The target is a HutD family protein from Collimonas.

Target sequence: MRRLKFEELQATPWKNGGGVTRELHGYPAGASFDAFLWRVSIADVSQSGAFSSFPGVDRVITLLEGEGMQLSSAGGQPVLLLPLQPHRFRGEEQVSAQLEGGACRDFNLMLRRGAATGEVNVWHADRDLPHGCSLLFCAQGRWDVLTENGEQTTLEPRQTLVCDDQAGGLALRSLQGGSIVISVSINLL

Starting minibinder: MSEEEKEMARYHDSMSDEELMEYLLSKTGGVKEQARVLFNIIKKGFKDPEKNAEFLLSAIKRLLKN

All structures and outcomes here are computed predictions, and none has been measured in a lab.

## Trial 1: Alanine to phenylalanine

With the starting design as the reference, what does p.Ala59Phe do in binder helix 4?

Result: Predicted affinity is about the same, so the reference stays. Alanine only grazes target Leu80 and Leu82, whereas phenylalanine rests against both. Contacts shift elsewhere, and losses such as binder Arg62's hydrogen bond to the target Leu80 backbone may offset the added packing.

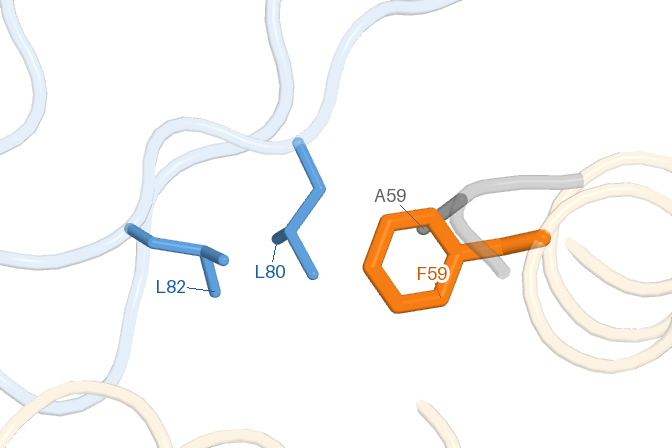
The p.Ala59Phe site, with the old binder overlaid on the new pose, the old side chain gray, the new one orange, and target Leu80 and Leu82 blue. Each close-up shows one of several predicted models, with close polar atoms joined by dashes; the description keeps to bonds found in a majority of the models.

## Trial 2: A leucine isomer

Does p.Leu56Ile, also in helix 4, make a difference?

Result: The mutation is predicted to be tolerated, without enough benefit to replace the reference. Neither side chain keeps a steady contact with the target.

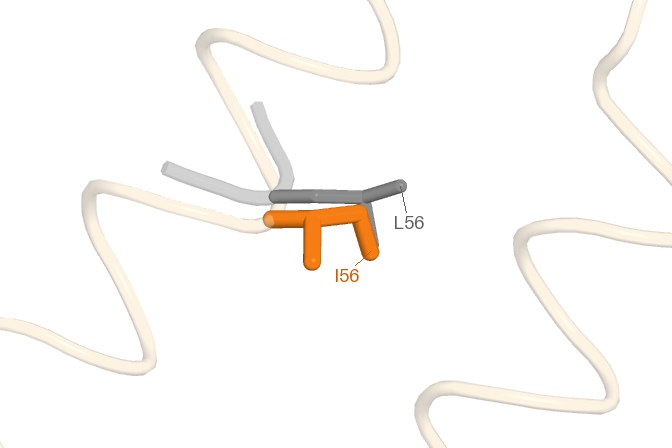
The p.Leu56Ile site, with no target residue near enough to draw.

## Trial 3: Glutamine to valine

What happens with p.Gln34Val in binder helix 3?

Result: Predicted affinity is far lower. Binder Gln34 lies against target Pro83 and hydrogen-bonds to its backbone, while the variant cannot be placed confidently. Valine's short, nonpolar side chain cannot make that bond, a likely cause.

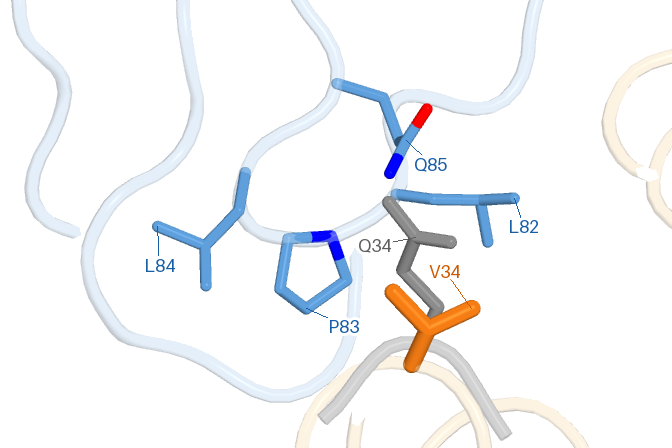
The p.Gln34Val site beside target Leu82, Pro83, Leu84 and Gln85.

## Trial 4: Mutations across three helices

How does the binder fare with p.Leu24Ala/p.Phe46His/p.Phe55Leu?

Result: The set is predicted to boost binding and becomes the reference. Binder positions 24 and 46 make no steady target contact before or after. Leu55 keeps phenylalanine's contacts with target Gln70 and Leu80 and adds Pro78 and Val79. A branched side chain may fit this largely nonpolar patch better than a flat ring, though no mutation can be credited alone.

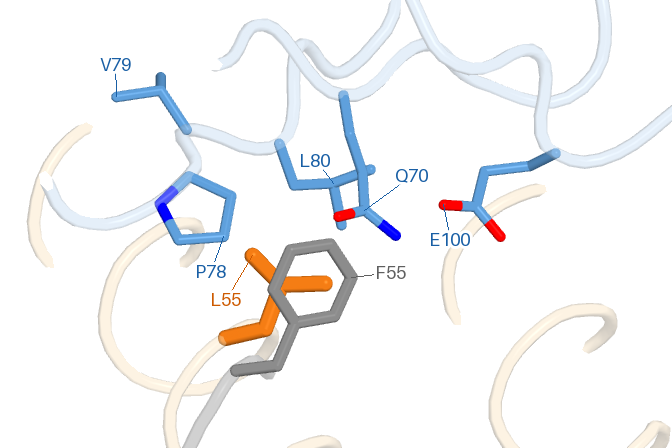
The p.Phe55Leu site with target Gln70, Pro78, Val79, Leu80 and Glu100.

## Trial 5: A loop tryptophan and two helix mutations

What follows from p.Val31Trp/p.Gln34Leu/p.Glu54Ser?

Result: There is a large predicted loss, with no reliable binding pose. In the reference, binder Val31 touches target His124 and binder Glu54 only brushes target Gln77. Leucine cannot supply Gln34's hydrogen bond and tryptophan may crowd the loop, but their effects are not separated.

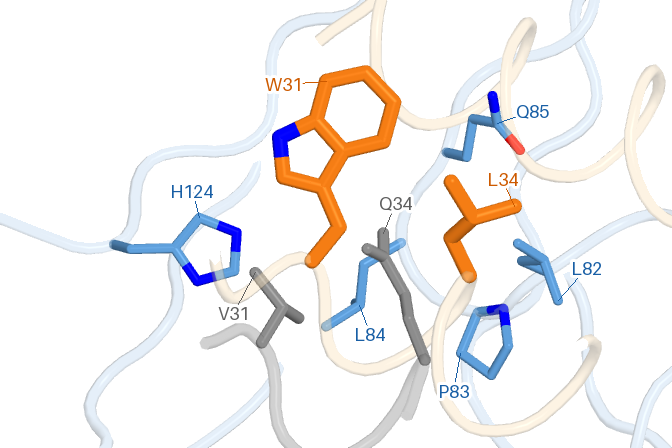
The p.Gln34Leu and p.Val31Trp sites, overlaid on the reference pose, near target Pro83, Leu84 and His124.

## Trial 6: An acid, a ring and an amide

What does p.Asn40Glu/p.Ala59Phe/p.Leu63Asn do?

Result: It is predicted to weaken binding greatly, leaving the pose uncertain. Binder Asn40 hydrogen-bonds to target Glu67, which could repel a glutamate. Binder Leu63 sits against target Leu82 and Gln85, packing that asparagine may lose. Phe59 alone is tolerated in the starting design, so suspicion leans toward the other two.

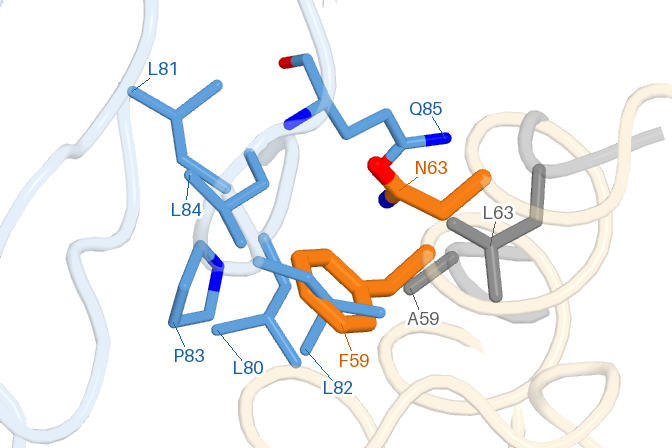
The p.Ala59Phe and p.Leu63Asn sites, overlaid on the reference pose, along target Leu80 to Gln85.

## Trial 7: Changing charge and size

How does p.Gln34Glu/p.Leu55Val/p.Arg62His compare with the reference?

Result: Predicted affinity is much lower, and no dependable pose emerges. Glutamate lacks binder Gln34's hydrogen-bond donor, and valine has less reach than Leu55. Histidine may not reproduce binder Arg62's bond to the target Leu80 backbone. Any of these could contribute.

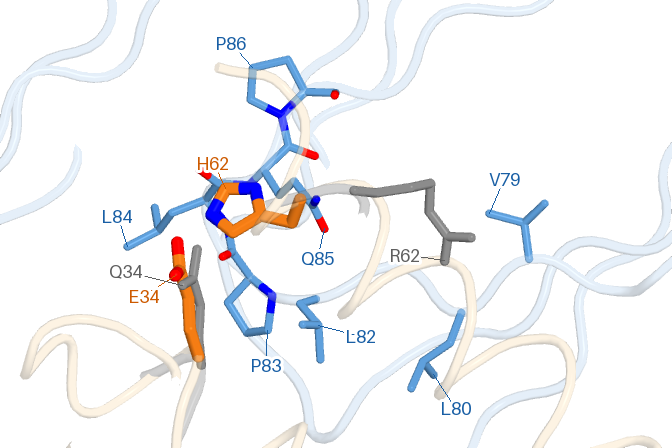
The p.Arg62His and p.Gln34Glu sites, overlaid on the reference pose, near target Leu80, Pro83 and Gln85.

## Trial 8: Polar replacements

What is the effect of p.Val37Asn/p.Asn40His/p.Leu63Glu?

Result: The combination is predicted to be severely damaging, and its placement is unclear. Binder Val37 nestles against target Glu67, Leu82 and Pro83, and binder Leu63 also meets Leu82. Polar groups probably suit that leucine and proline poorly, while histidine may disturb binder Asn40's bond to target Glu67.

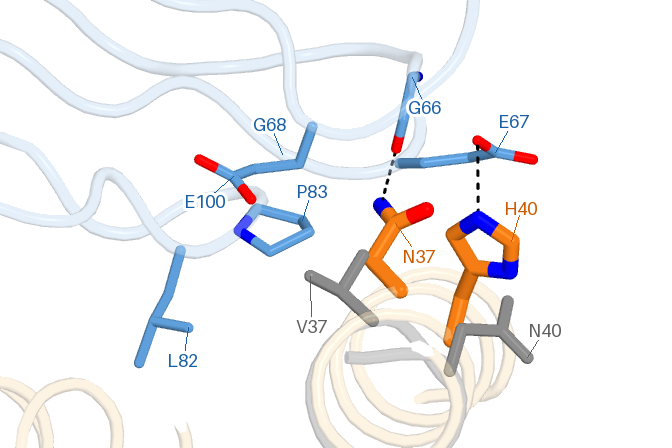
The p.Val37Asn and p.Asn40His sites with target Glu67, Leu82 and Pro83.

## Trial 9: Glutamate to alanine

Does p.Glu33Ala in helix 3 change the picture?

Result: It is predicted to diminish binding. Binder Glu33 leans on target Pro83 and Leu84 and hydrogen-bonds to Gln140. Alanine keeps only the Pro83 contact, and new contacts elsewhere apparently do not compensate.

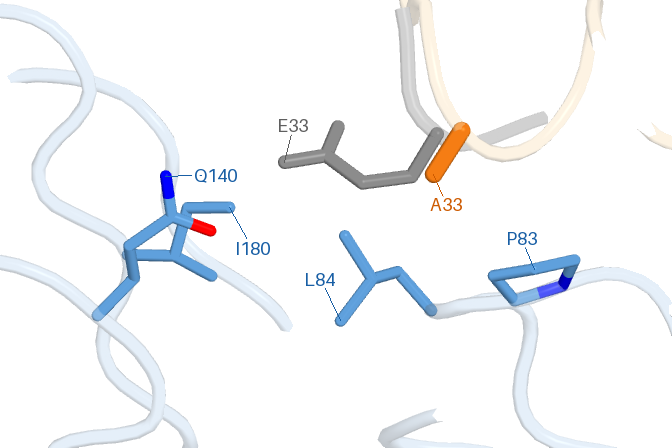
The p.Glu33Ala site with target Pro83, Leu84, Gln140 and Ile180.

## Trial 10: Nonpolar replacements

Where does p.Val37Ile/p.Leu55Met/p.Arg62Ile take the design?

Result: The predicted loss is large. Binder Ile37 retains valine's partners, but Met55 leaves target Pro78, Val79 and Leu80, touching Gln70 and Glu100. Binder Ile62 trades hydrogen bonds for packing against target Leu80 and Leu82. Among other shifts, binder Asn40 loses its bond to target Glu67. The new contacts seem a poor exchange, though no single cause is isolated.

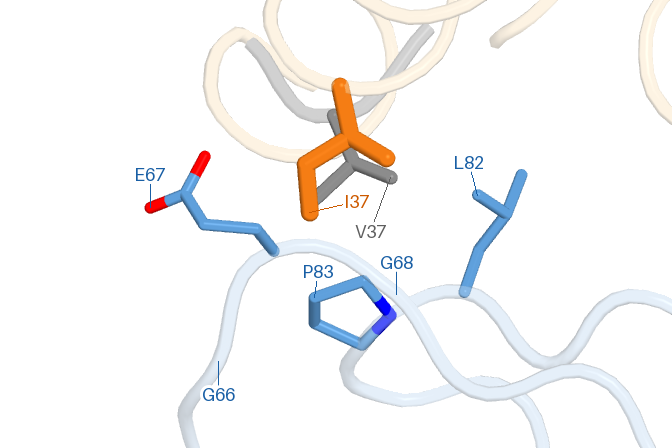
The p.Val37Ile site with target Glu67, Leu82 and Pro83.

## Trial 11: A longer amide

What does an extra methylene do in p.Asn40Gln?

Result: It is predicted to weaken binding sharply. Binder Asn40 hydrogen-bonds to target Glu67, whereas the variant has no trustworthy pose. Both side chains are amides, so length or geometry probably matters here.

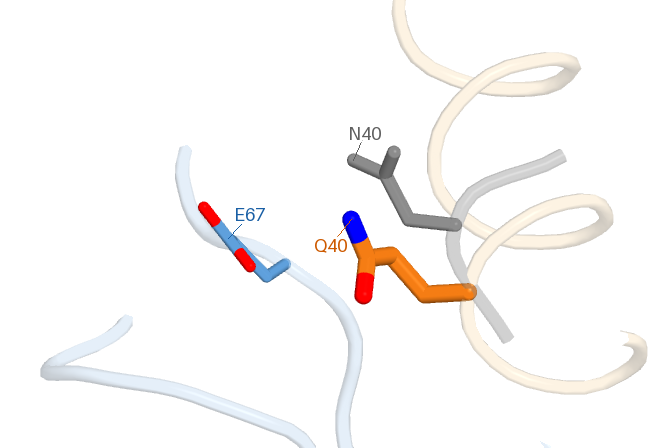
The p.Asn40Gln site beside target Glu67.

## Trial 12: Asparagine to tyrosine

How does helix 4 respond to p.Asn52Tyr?

Result: Predicted affinity is higher, and this variant becomes the reference. Binder Asn52 has no steady target partner, while tyrosine lies against target Glu100 and hydrogen-bonds to it, plausibly thanks to its longer reach and hydroxyl tip. Binder Gln34 also gains contact with target Leu82 and a bond to the Leu84 backbone, although binder Ala59 and Leu63 lose some packing.

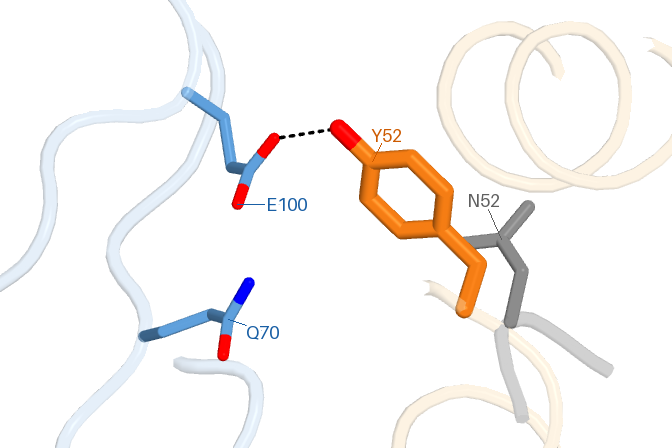
The p.Asn52Tyr site with target Gln70 and Glu100.

## Trial 13: A leucine and two aromatics

What comes of p.Val31Leu/p.Arg36Tyr/p.Leu38Trp?

Result: The set is predicted to diminish binding greatly, with the pose unresolved. Tyrosine cannot form binder Arg36's salt bridge to target Glu67. Added bulk may also fit badly where binder Val31 meets target His124 or binder Leu38 skims target Leu82.

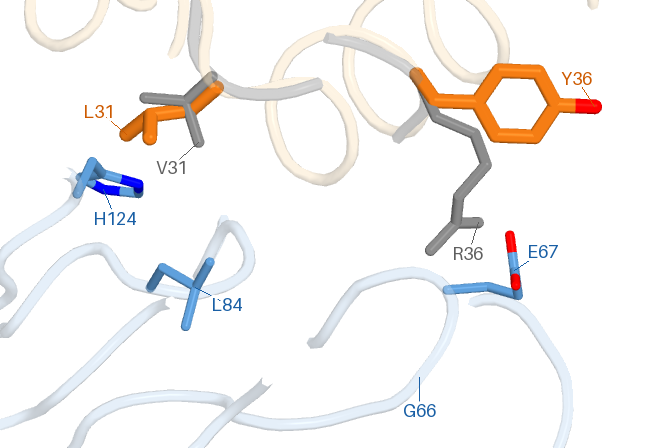
The p.Arg36Tyr and p.Val31Leu sites, overlaid on the reference pose, near target Glu67 and His124.

## Trial 14: Glutamate to isoleucine

What does p.Glu33Ile do to the interface?

Result: This is a predicted loss. Isoleucine preserves the packing against target Pro83 and Leu84 but cannot hydrogen-bond to Gln140. Alanine loses that bond too, suggesting that glutamate's polar tip matters.

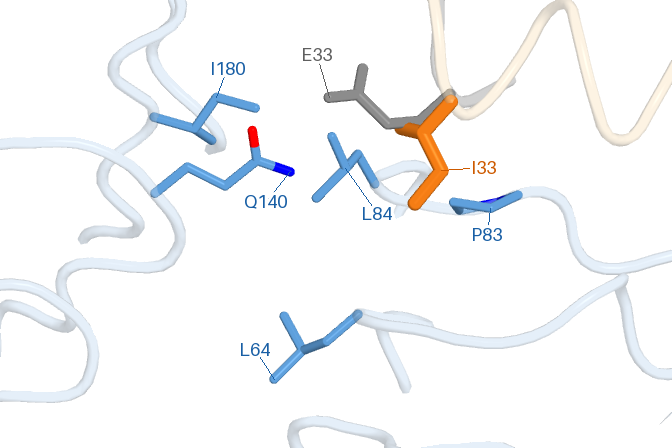
The p.Glu33Ile site with target Pro83, Leu84 and Gln140.

## Trial 15: Neighbors on helix 3

How does p.Gln34His/p.Val37Asn/p.Leu38Met turn out?

Result: Predicted affinity is far lower, and the binder finds no convincing position. Histidine may miss binder Gln34's bonds to the target Pro83 and Leu84 backbone, and asparagine makes position 37 polar. Binder Leu38 makes only glancing contact, and methionine's role is unknown.

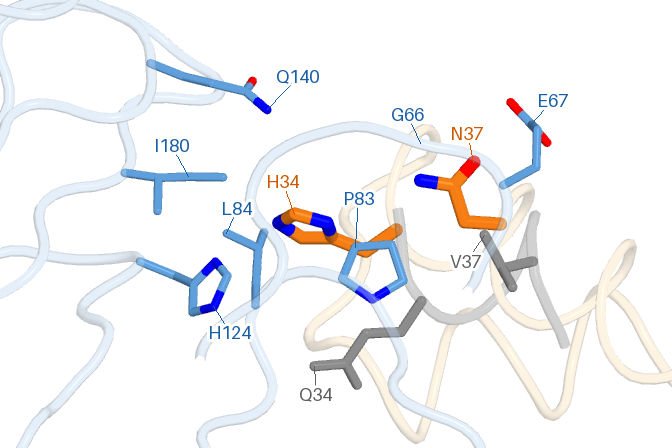
The p.Gln34His and p.Val37Asn sites, overlaid on the reference pose, near target Glu67, Pro83 and Leu84.

## Trial 16: Arginine to tyrosine

Does p.Arg62Tyr in helix 4 shift the balance?

Result: Predicted affinity is essentially unchanged, and the reference stays. Binder Arg62 now only brushes target Val79 and His87, so there may be little to lose. Tyrosine settles against target Gln85 without evident benefit.

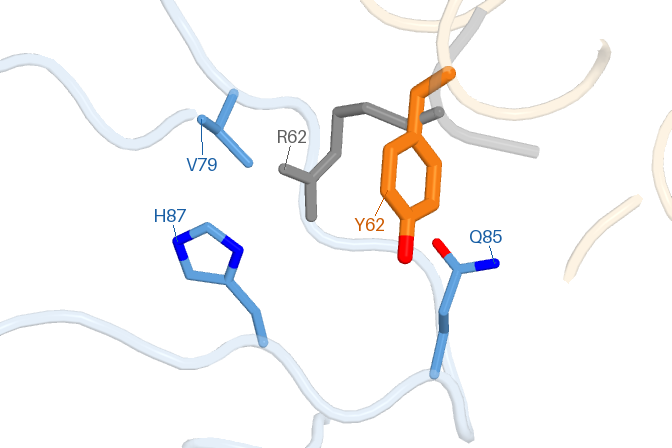
The p.Arg62Tyr site with target Val79, Gln85 and His87.

## What this target wants

The best design comes from trial 12 and carries p.Leu24Ala/p.Phe46His/p.Asn52Tyr/p.Phe55Leu. Its predicted affinity is far higher than the starting design's.

Final sequence: MSEEEKEMARYHDSMSDEELMEYALSKTGGVKEQARVLFNIIKKGHKDPEKYAELLLSAIKRLLKN

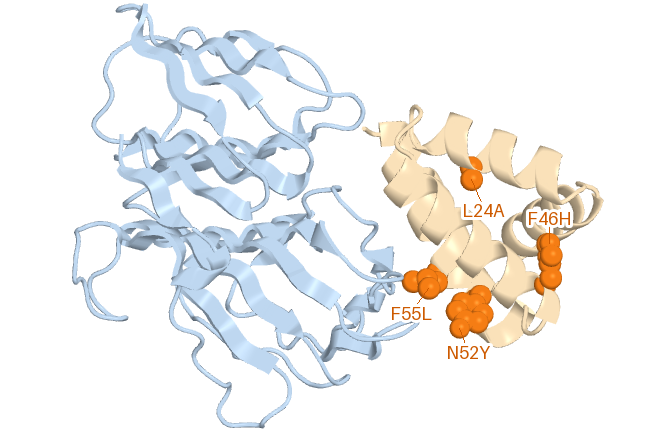
The final complex, with the target pale blue, the binder pale orange and side chains that differ from the start as orange spheres.

On binder helix 3, the predictions favor precise polar contacts around a small nonpolar center. Gln34 bonds to the backbone of target Pro83 and Leu84, Glu33 reaches target Gln140, and Val37 covers target Leu82 and Pro83. The binder's positively charged Arg36 and Lys44 pair with target Glu67 and Glu100, respectively, though neither is tested alone.

On binder helix 4, they favor a tyrosine at 52 that reaches target Glu100. The best design also sets nonpolar Leu55, Ala59 and Leu63 along the target stretch from Pro78 to Leu82. Binder positions 56, 59 and 62 each tolerate the one substitution tried alone.

The predictions argue most directly against removing the hydrogen-bonding groups at binder positions 33 and 34 or lengthening Asn40. Polar residues at 37 or 63 and extra bulk at 31 also look risky, although that evidence comes only from combined mutations.